# Designing a Minibinder for a DNA-Deoxyinosine Glycosylase: Worked Problems

How does a small protein hold a surface that is greasy in one place, polar in the next and positively charged at its edge? That is the problem posed by this site on the DNA-deoxyinosine glycosylase from Reinekea. A binder needs nonpolar side chains for the greasy part, hydrogen-bonding groups for exposed backbone, and negative charge near a lysine.

Target sequence: MSDLIQSFSVASGKAPTTLILGSIPGVASLEASQYYAHPRNAFWPIVCAYYGIDINQDYNVRLEQLNQNGVALWDVLKNAERKGSLDSAIKKHSIIANPIDQWLATQERVKKILLNGGTAKKEFMRHFASYIKNRDIDVIACPSTSPAYAAMRFEEKQQRWHAALSKC

Starting binder, 67 residues: QKVLTPEQLAEVREKTLKKAKENGDLDDEGLHNHALRFYSEIAGVDPFKISPEQQAQGLKLFEELKQ

Modelled complex:
Amino acid sequence: MSDLIQSFSVASGKAPTTLILGSIPGVASLEASQYYAHPRNAFWPIVCAYYGIDINQDYNVRLEQLNQNGVALWDVLKNAERKGSLDSAIKKHSIIANPIDQWLATQERVKKILLNGGTAKKEFMRHFASYIKNRDIDVIACPSTSPAYAAMRFEEKQQRWHAALSKC
Amino acid sequence: QKVLTPEQLAEVREKTLKKAKENGDLDDEGLHNHALRFYSEIAGVDPFKISPEQQAQGLKLFEELKQ
Repeated sequence: MSDLIQSFSVASGKAPTTLILGSIPGVASLEASQYYAHPRNAFWPIVCAYYGIDINQDYNVRLEQLNQNGVALWDVLKNAERKGSLDSAIKKHSIIANPIDQWLATQERVKKILLNGGTAKKEFMRHFASYIKNRDIDVIACPSTSPAYAAMRFEEKQQRWHAALSKC
Repeated sequence: QKVLTPEQLAEVREKTLKKAKENGDLDDEGLHNHALRFYSEIAGVDPFKISPEQQAQGLKLFEELKQ
């Protein structure tokens, strides 16, 4: 049986410079109502190390500090049906994307978009390639931080994410 | 914690390639995601709780698929 999944609203400070997009929340994230909540998700270890954020703080404090560093979080998909817990189980014909183009139009300081994982990359380009083509915004694909993507070691994920985060 | 038999691995391989081709998910991450899905379904286990032995078998299958 598949579940209808609804993603969270964008989590941003006042003037973001970077938008990070996943595909749609995993089960642990939905249960916690938090971005990247699975204990083994590499996202928070990676971004906290990069920005000097104490990872042991409560989620809301970590998120606020991330937002203060100019990073907004969202997902490409607003709604989708998923059979199970993996992106590979998303029903392609059930996909509704978030209005990321409308949001970006209000966010003139965003110059960089990081795509967390292959599903986010595929769906972002499918829905927004035409919009982004005429904009001065770097779109960078990053390896999935999901613990399900075990073929890449944490150290390599961190290295690639830190390179993307540092790119001007 | 039982790893899959050769026959079960063949089924994982076939389903993974079929679905990855259908979805255009033939890059490394896409192949890995489909392989994990079908491995876990055929093994009857939660993909987030597969044993180290199952993970090693699955990663070996994934490396073979990249060729």

Every structure and every outcome here is computed by a prediction model; none is measured in an assay.

The target's greasy part includes Leu86, Pro147 and Ala148, and continues through Tyr149, Ala150 and Ala151. Its polar part includes Ser88 and the backbone around Gly118, with Lys122 at the edge. The starting binder meets this surface mainly with its second helix and the loop after it, helped by its third helix. Each trial edits the template, meaning the best design so far, and an edited design replaces the template only if it is predicted to do better.

## Trial 1: Glu29Lys

Problem. Residue 29 sits on the binder's second helix. Would Glu29Lys help or hurt the interaction with the target?

Solution. Hurt, and badly, according to the prediction; the template stays. In the template, the Glu29 side chain lies against the target's Gly117, Ser144 and Tyr149 and hydrogen-bonds to the backbone of Gly118. With Lys29 the model finds no placement it trusts, so no new contacts can be read. The reversed charge is the likely reason.

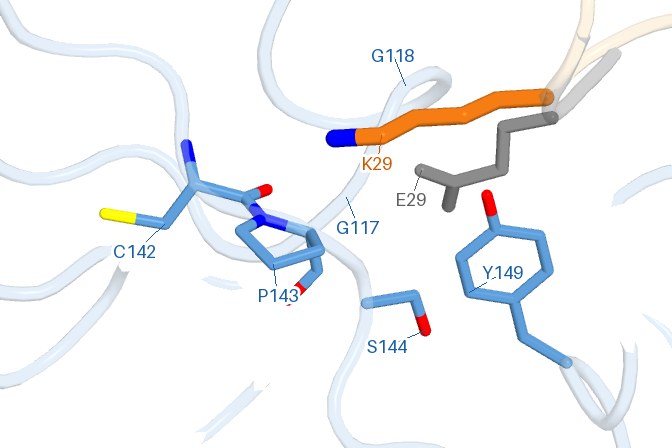
Close-up of Glu29Lys laid onto the earlier design's pose, with the old side chain gray, the new one orange and target residues including Gly117, Gly118, Ser144 and Tyr149 blue. Throughout, dashed lines are the polar contacts of just the one model drawn; only those that persist from model to model count as bonds in the text.

## Trial 2: Arg37Ile and Pro47Leu

Problem. One edit is on the second helix, the other in the loop after it. Tell me if Arg37Ile with Pro47Leu compromises binding.

Solution. Yes, predicted binding is severely compromised, and the template is kept. Arg37 lies along the target's Ser88 and its side chain hydrogen-bonds to that residue's backbone; Pro47 rests on the target's Leu86. The edited complex has no reliable pose. Isoleucine's side chain cannot hydrogen-bond, which may matter, but the trial cannot separate the two edits.

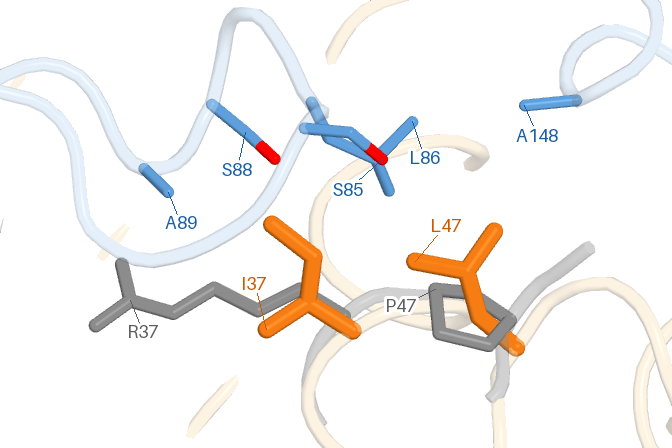
Close-up of Arg37Ile and Pro47Leu, with target residues including Leu86 and Ser88.

## Trial 3: Phe48Thr

Problem. Residue 48 is in the loop between the second and third helices. Does Phe48Thr undermine what the template already does well against the target?

Solution. Yes, the model expects it to, and the edit is dropped. Phe48 covers the target's His38, Ser85, Leu86, Pro147 and Ala148, while its backbone hydrogen-bonds to Arg40. Thr48 leaves the complex without a dependable pose. Threonine is smaller and has no aromatic ring, so it probably covers too little of this greasy surface.

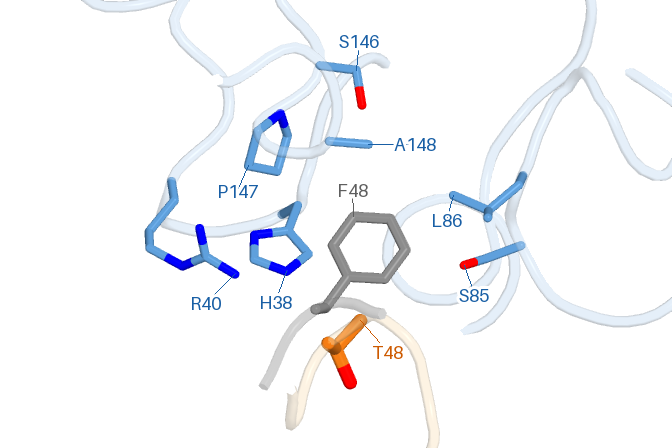
Close-up of Phe48Thr, with target residues including His38, Arg40, Leu86, Pro147 and Ala148.

## Trial 4: His32Phe and Arg37His

Problem. Both positions are on the second helix. Would His32Phe with Arg37His help or hurt the interaction with the target?

Solution. Help, by the model's estimate, so both edits enter the template. His32 touches the target's Tyr149 and Ala151; Phe32 touches these and Ala150. Arg37 bonds to the backbone of Ser88, whereas His37 hydrogen-bonds to Ser88 itself and also reaches Ala89. The backbone hydrogen bond from the binder's Asn33 to Ser88 disappears. A less polar ring plausibly suits the alanines, though the pair is judged only as a pair.

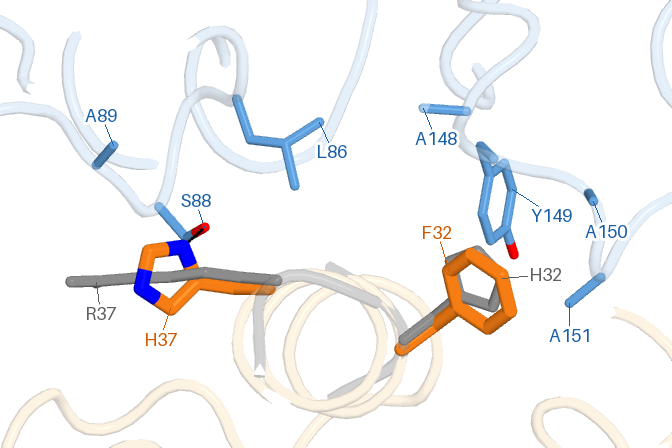
Close-up of His32Phe and Arg37His, with target residues including Ser88, Ala89, Tyr149, Ala150 and Ala151.

## Trial 5: Phe32Thr and His37Ala

Problem. The same two positions change again. Tell me if Phe32Thr with His37Ala compromises binding.

Solution. Yes, binding is predicted to be weaker, and the template stands. Thr32 keeps the target's Tyr149 but loses Ala150 and Ala151. Ala37 only grazes Leu86 and Ser88, without His37's hydrogen bond or its contact with Ala89. Both new side chains are smaller, which probably leaves surface uncovered; their separate shares are unknown.

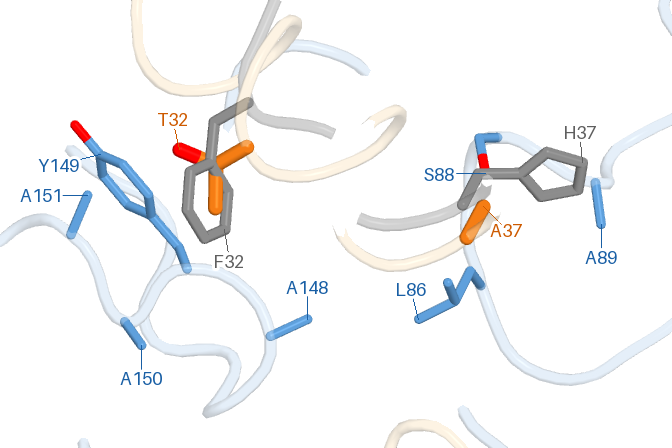
Close-up of Phe32Thr and His37Ala, with target residues including Ser88, Ala89, Tyr149, Ala150 and Ala151.

## Trial 6: Asp25Tyr and Phe48Glu

Problem. Both edits fall in loops. Does Asp25Tyr with Phe48Glu undermine what the template already does well against the target?

Solution. Yes, the prediction gets worse, and neither edit is kept. Asp25 forms a salt bridge with the target's Lys122; Tyr25 finds no lasting partner, and the nearby backbone hydrogen bond from the binder's Asn23 to Lys122 goes too. Glu48 has only marginal contact with His38, Arg40 and Ser85, losing Leu86, Pro147 and Ala148. A charged side chain is a poor substitute for a greasy ring there, but the lost salt bridge may count as well.

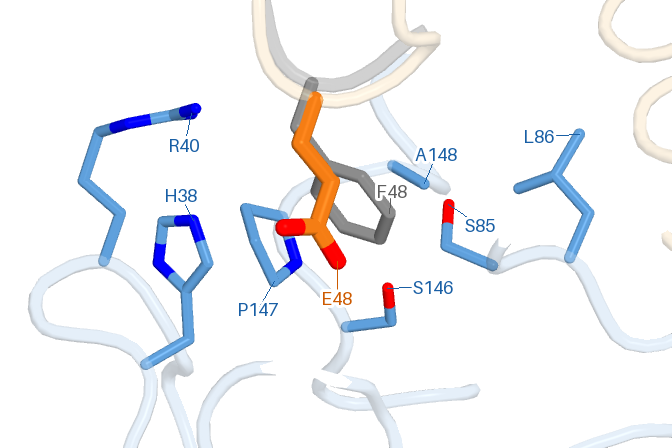
Close-up of Phe48Glu, with target residues including His38, Arg40, Leu86, Pro147 and Ala148.

## Trial 7: Asn33Gln

Problem. Residue 33 is on the second helix. Would Asn33Gln help or hurt the interaction with the target?

Solution. Help, the model predicts, and Gln33 joins the template. Asn33 has only slight contact with the target's Ser88. Gln33 lies against Asp87 and Ser88, and its side chain hydrogen-bonds to the backbone of Ser88. Glutamine carries the same amide on a longer side chain, and that extra reach is the likely gain.

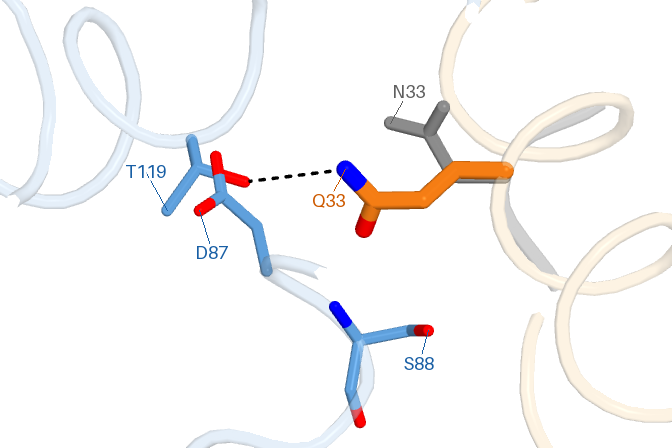
Close-up of Asn33Gln, with target residues Asp87, Ser88 and Thr119.

## Trial 8: Phe32Met, Phe48Tyr and Phe62Tyr

Problem. Three phenylalanines, on the second helix, in the loop and on the third helix, change together. Tell me if Phe32Met, Phe48Tyr and Phe62Tyr compromise binding.

Solution. Yes, predicted binding falls sharply, and the template is unchanged. Met32 keeps the target's Tyr149 but loses Ala150 and Ala151. Tyr48 loses Ala148 yet retains its other contacts, and Tyr62 still meets Ala151. The binder's His34 gains a hydrogen bond to Ser88 as His37 loses its own. These modest shifts do not fully explain so large a drop, nor show which edit causes it.

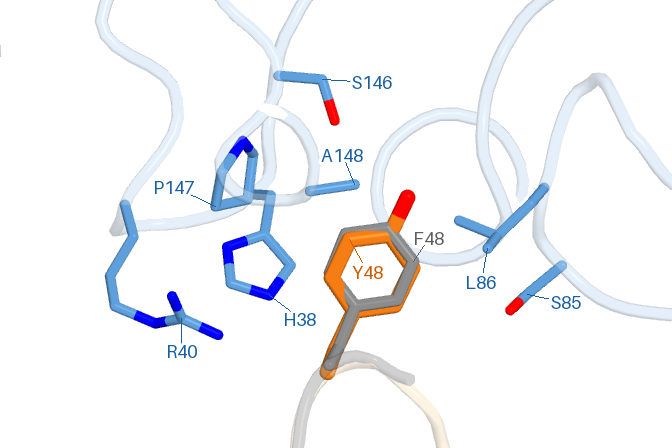
Close-up of Phe48Tyr, with target residues including His38, Arg40, Leu86, Pro147 and Ala148.

## Trial 9: Asp28Glu

Problem. Residue 28 is on the second helix. Does Asp28Glu undermine what the template already does well against the target?

Solution. Yes, it is predicted to do worse, and Asp28 remains. Asp28 has no lasting contact with the target, and Glu28 merely brushes Tyr149. The visible loss is next door: the binder's Glu29, which in the template also hydrogen-bonds to the backbone of Ser144, gives up that bond and its packing against Ser144. The longer side chain may disturb its neighbor.

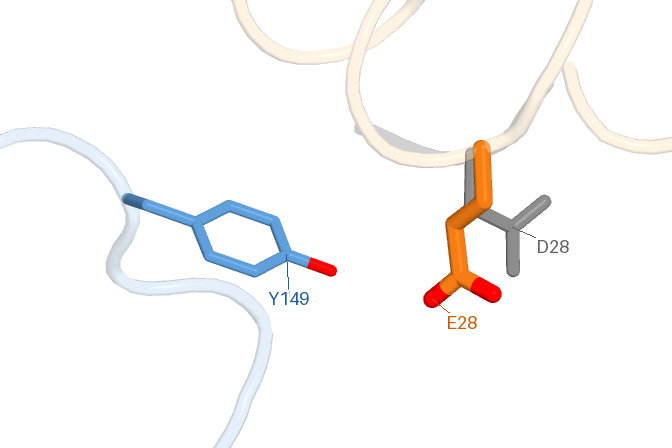
Close-up of Asp28Glu, with target residue Tyr149.

## Trial 10: Gln55Arg and Phe62Met

Problem. Both positions are on the third helix. Would Gln55Arg with Phe62Met help or hurt the interaction with the target?

Solution. Hurt, with a large predicted loss; the template holds. Gln55 sits at the fringe of the target's Ala150, and Phe62 packs against Ala151. After the edits the model cannot place the complex with confidence. Arginine brings a charge close to a nonpolar alanine, a possible reason, but the loss of the Phe62 ring cannot be ruled out.

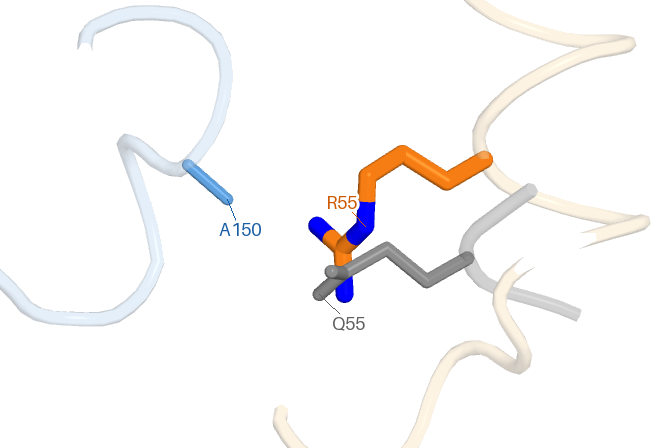
Close-up of Gln55Arg, with target residue Ala150.

## Trial 11: Gly24Pro, Glu29Asp and Phe62Arg

Problem. The edits fall in the first loop, the second helix and the third helix. Tell me if Gly24Pro, Glu29Asp and Phe62Arg compromise binding.

Solution. Yes, severely, in the model's view, and none is adopted. Gly24 lies at the margin of the target's Lys122. Glu29 touches Gly117, Ser144 and Tyr149 and bonds to the backbone of Gly118 and Ser144, while Phe62 meets Ala151. No trustworthy pose survives. Aspartate keeps the charge on a shorter side chain and may fall short, but any of the three could be responsible.

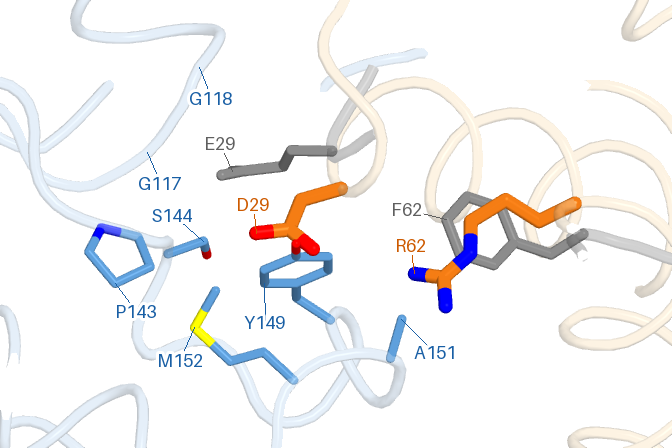
Close-up of Glu29Asp and Phe62Arg laid onto the earlier design's pose, with target residues including Gly117, Gly118, Ser144, Tyr149 and Ala151.

## Trial 12: Phe32Arg and Phe48Met

Problem. One edit is on the second helix, the other in the loop that follows. Does Phe32Arg with Phe48Met undermine what the template already does well against the target?

Solution. Yes, and the predicted damage is large, so the template stays. Phe32 covers the target's Tyr149, Ala150 and Ala151; Phe48 covers the patch around Leu86, Pro147 and Ala148. The model offers no convincing pose for the replacements. Both edits remove an aromatic ring, and Arg32 adds charge, which probably suits this greasy surface poorly. The shares remain unresolved.

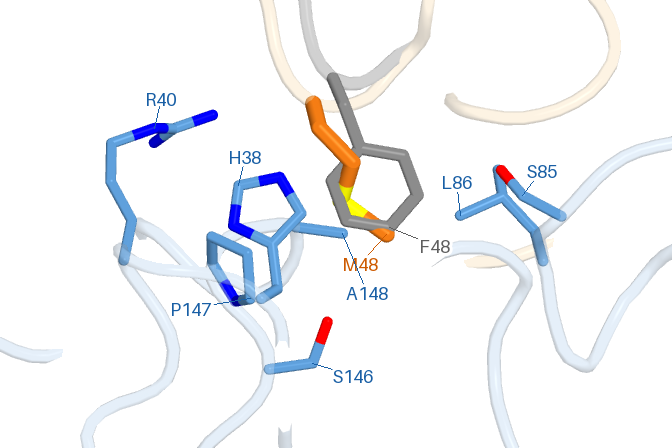
Close-up of Phe48Met, with target residues including His38, Arg40, Leu86, Pro147 and Ala148.

## Trial 13: Asn23Asp, Leu36Asp and Phe62Trp

Problem. One edit falls on each of the binder's three helices. Would Asn23Asp, Leu36Asp and Phe62Trp help or hurt the interaction with the target?

Solution. Hurt, by a wide predicted margin; the template is retained. Asn23 uses its backbone to bond to the target's Lys122, Leu36 nestles against Leu86 and Ala148, and Phe62 touches Ala151. The edited complex has no firm pose. Leu36Asp puts a charge where a greasy side chain sat, a plausible cause, though not an isolated one.

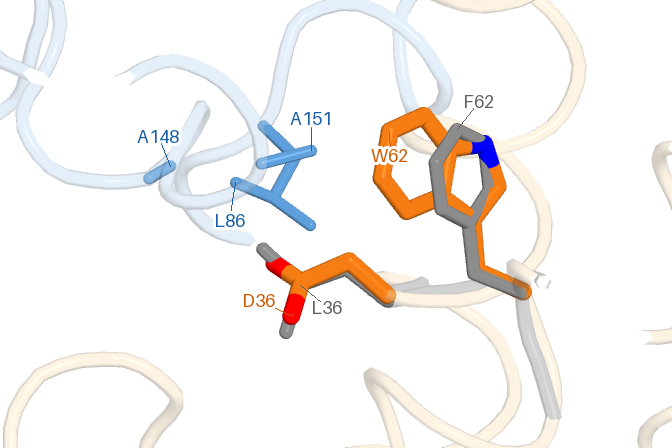
Close-up of Leu36Asp and Phe62Trp laid onto the earlier design's pose, with target residues Leu86, Ala148 and Ala151.

## Trial 14: Asn23Glu, Glu29Arg and Phe32Glu

Problem. The first edit is on the first helix, the others on the second. Tell me if Asn23Glu, Glu29Arg and Phe32Glu compromise binding.

Solution. Yes, the predicted loss is large, and all three are discarded. They replace the residue bonded through its backbone to the target's Lys122, the glutamate bonded to the backbone of Gly118 and Ser144, and the ring over Tyr149, Ala150 and Ala151. The model reaches no secure pose. Glu29Arg reverses a charge and Phe32Glu introduces one on a greasy patch; either could contribute.

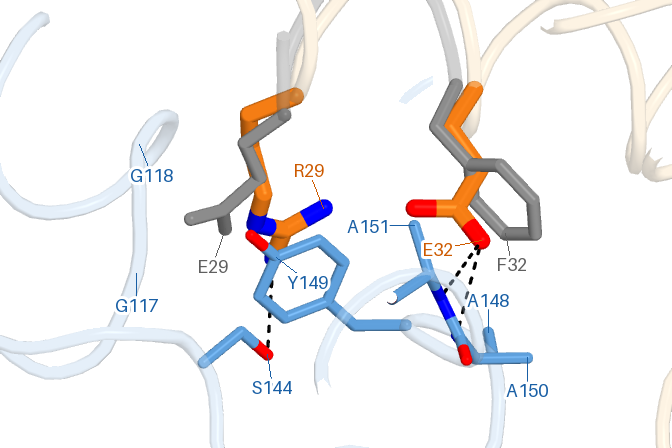
Close-up of Glu29Arg and Phe32Glu, with target residues including Gly117, Gly118, Ser144, Tyr149, Ala150 and Ala151.

## Trial 15: Ala10Lys and Ala43Leu

Problem. These positions are on the first and second helices. Does Ala10Lys with Ala43Leu undermine what the template already does well against the target?

Solution. No, it builds on it, by the model's reckoning, and both edits are carried forward. Neither position has a lasting contact with the target before or after the change. The contacts therefore do not explain the gain, and the trial does not say which edit matters.

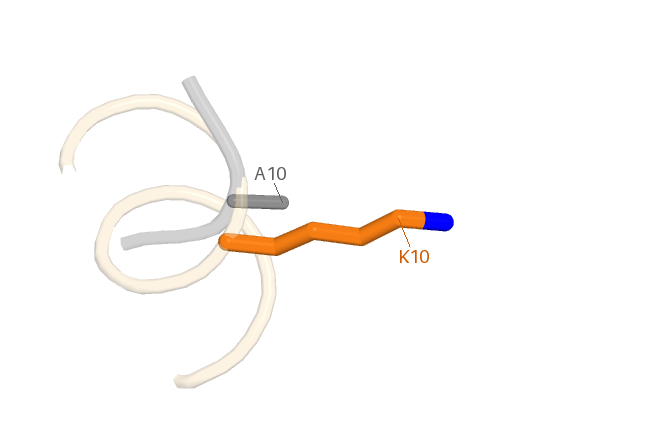
Close-up of Ala10Lys, with no target residue close enough to be drawn.

## Trial 16: Phe32Tyr, Phe48Tyr and Leu59Ile

Problem. The edits are on the second helix, in the loop and on the third helix. Would Phe32Tyr, Phe48Tyr and Leu59Ile help or hurt the interaction with the target?

Solution. Help, the model predicts, and the three edits become part of the template. Tyr32 keeps the target's Tyr149, Ala150 and Ala151, and Ile59 keeps Ala151. Tyr48 retains its contacts and its backbone bond to Arg40, and adds His38. The binder's unedited Gln55 now packs against Ala150. Tyrosine preserves the aromatic ring, which probably explains why the contacts persist, but the gain belongs to the trio.

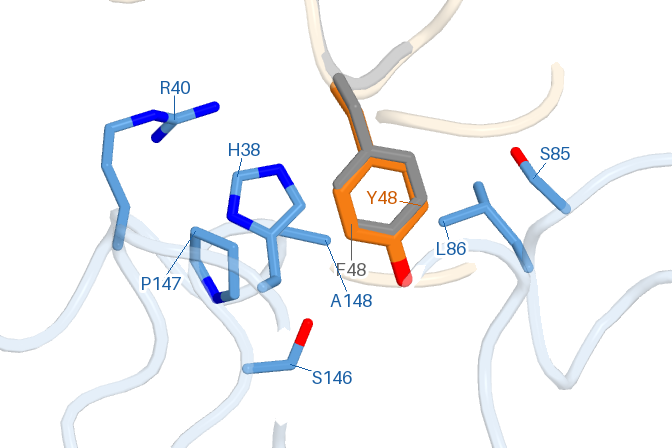
Close-up of Phe48Tyr, with target residues including His38, Arg40, Leu86, Pro147 and Ala148.

## The best design

The design from Trial 16 is the best overall. It is predicted to bind far better than the starting binder, with a confident computed interface.

Final binder sequence: QKVLTPEQLKEVREKTLKKAKENGDLDDEGLYQHALHFYSEILGVDPYKISPEQQAQGIKLFEELKQ

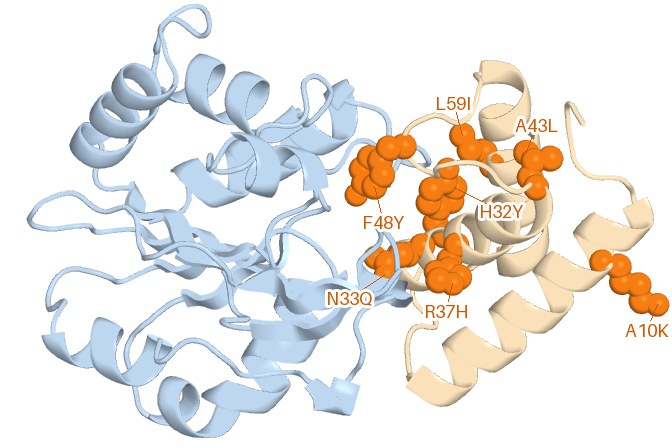
The whole final complex, with the target pale blue, the binder pale orange and the side chains that differ from the start shown as orange spheres.

## What this target wants from a binder

The predictions favor an aromatic side chain at binder position 48, over the target's Leu86, Pro147 and Ala148. Threonine fails there alone, and glutamate and methionine fail in company. Tyrosine appears in one losing trio and one winning trio, so its partners matter.

Position 32, facing the target's Tyr149, Ala150 and Ala151, also favors a ring. Phenylalanine and tyrosine both arrive in improved designs, while threonine, methionine, arginine and glutamate appear only in losing combinations. Leucine at 36 suits Leu86 and Ala148; aspartate there was tried only alongside other edits.

Polar positions need the right length and charge. Glutamate at 29 serves the backbone of Gly118 and Ser144: lysine fails alone, and aspartate and arginine fail in groups. Glutamine at 33 is a clear gain over asparagine by itself. Histidine at 37 bonds to Ser88 and belongs to a winning pair. Aspartate at 25 pairs with Lys122, though its worth is never isolated. At 28, aspartate is preferred to glutamate.

On the third helix, every replacement of Phe62 sits in a losing combination, including tyrosine and tryptophan, so keeping phenylalanine is the cautious choice, not a proven rule. Leucine and isoleucine at 59 both meet Ala151.

What to avoid, then, is charge on the greasy patches, reversed charge at 29, and small side chains where a ring is needed. Positions away from the target deserve attention too: the edits at 10 and 43 improve the prediction without touching it.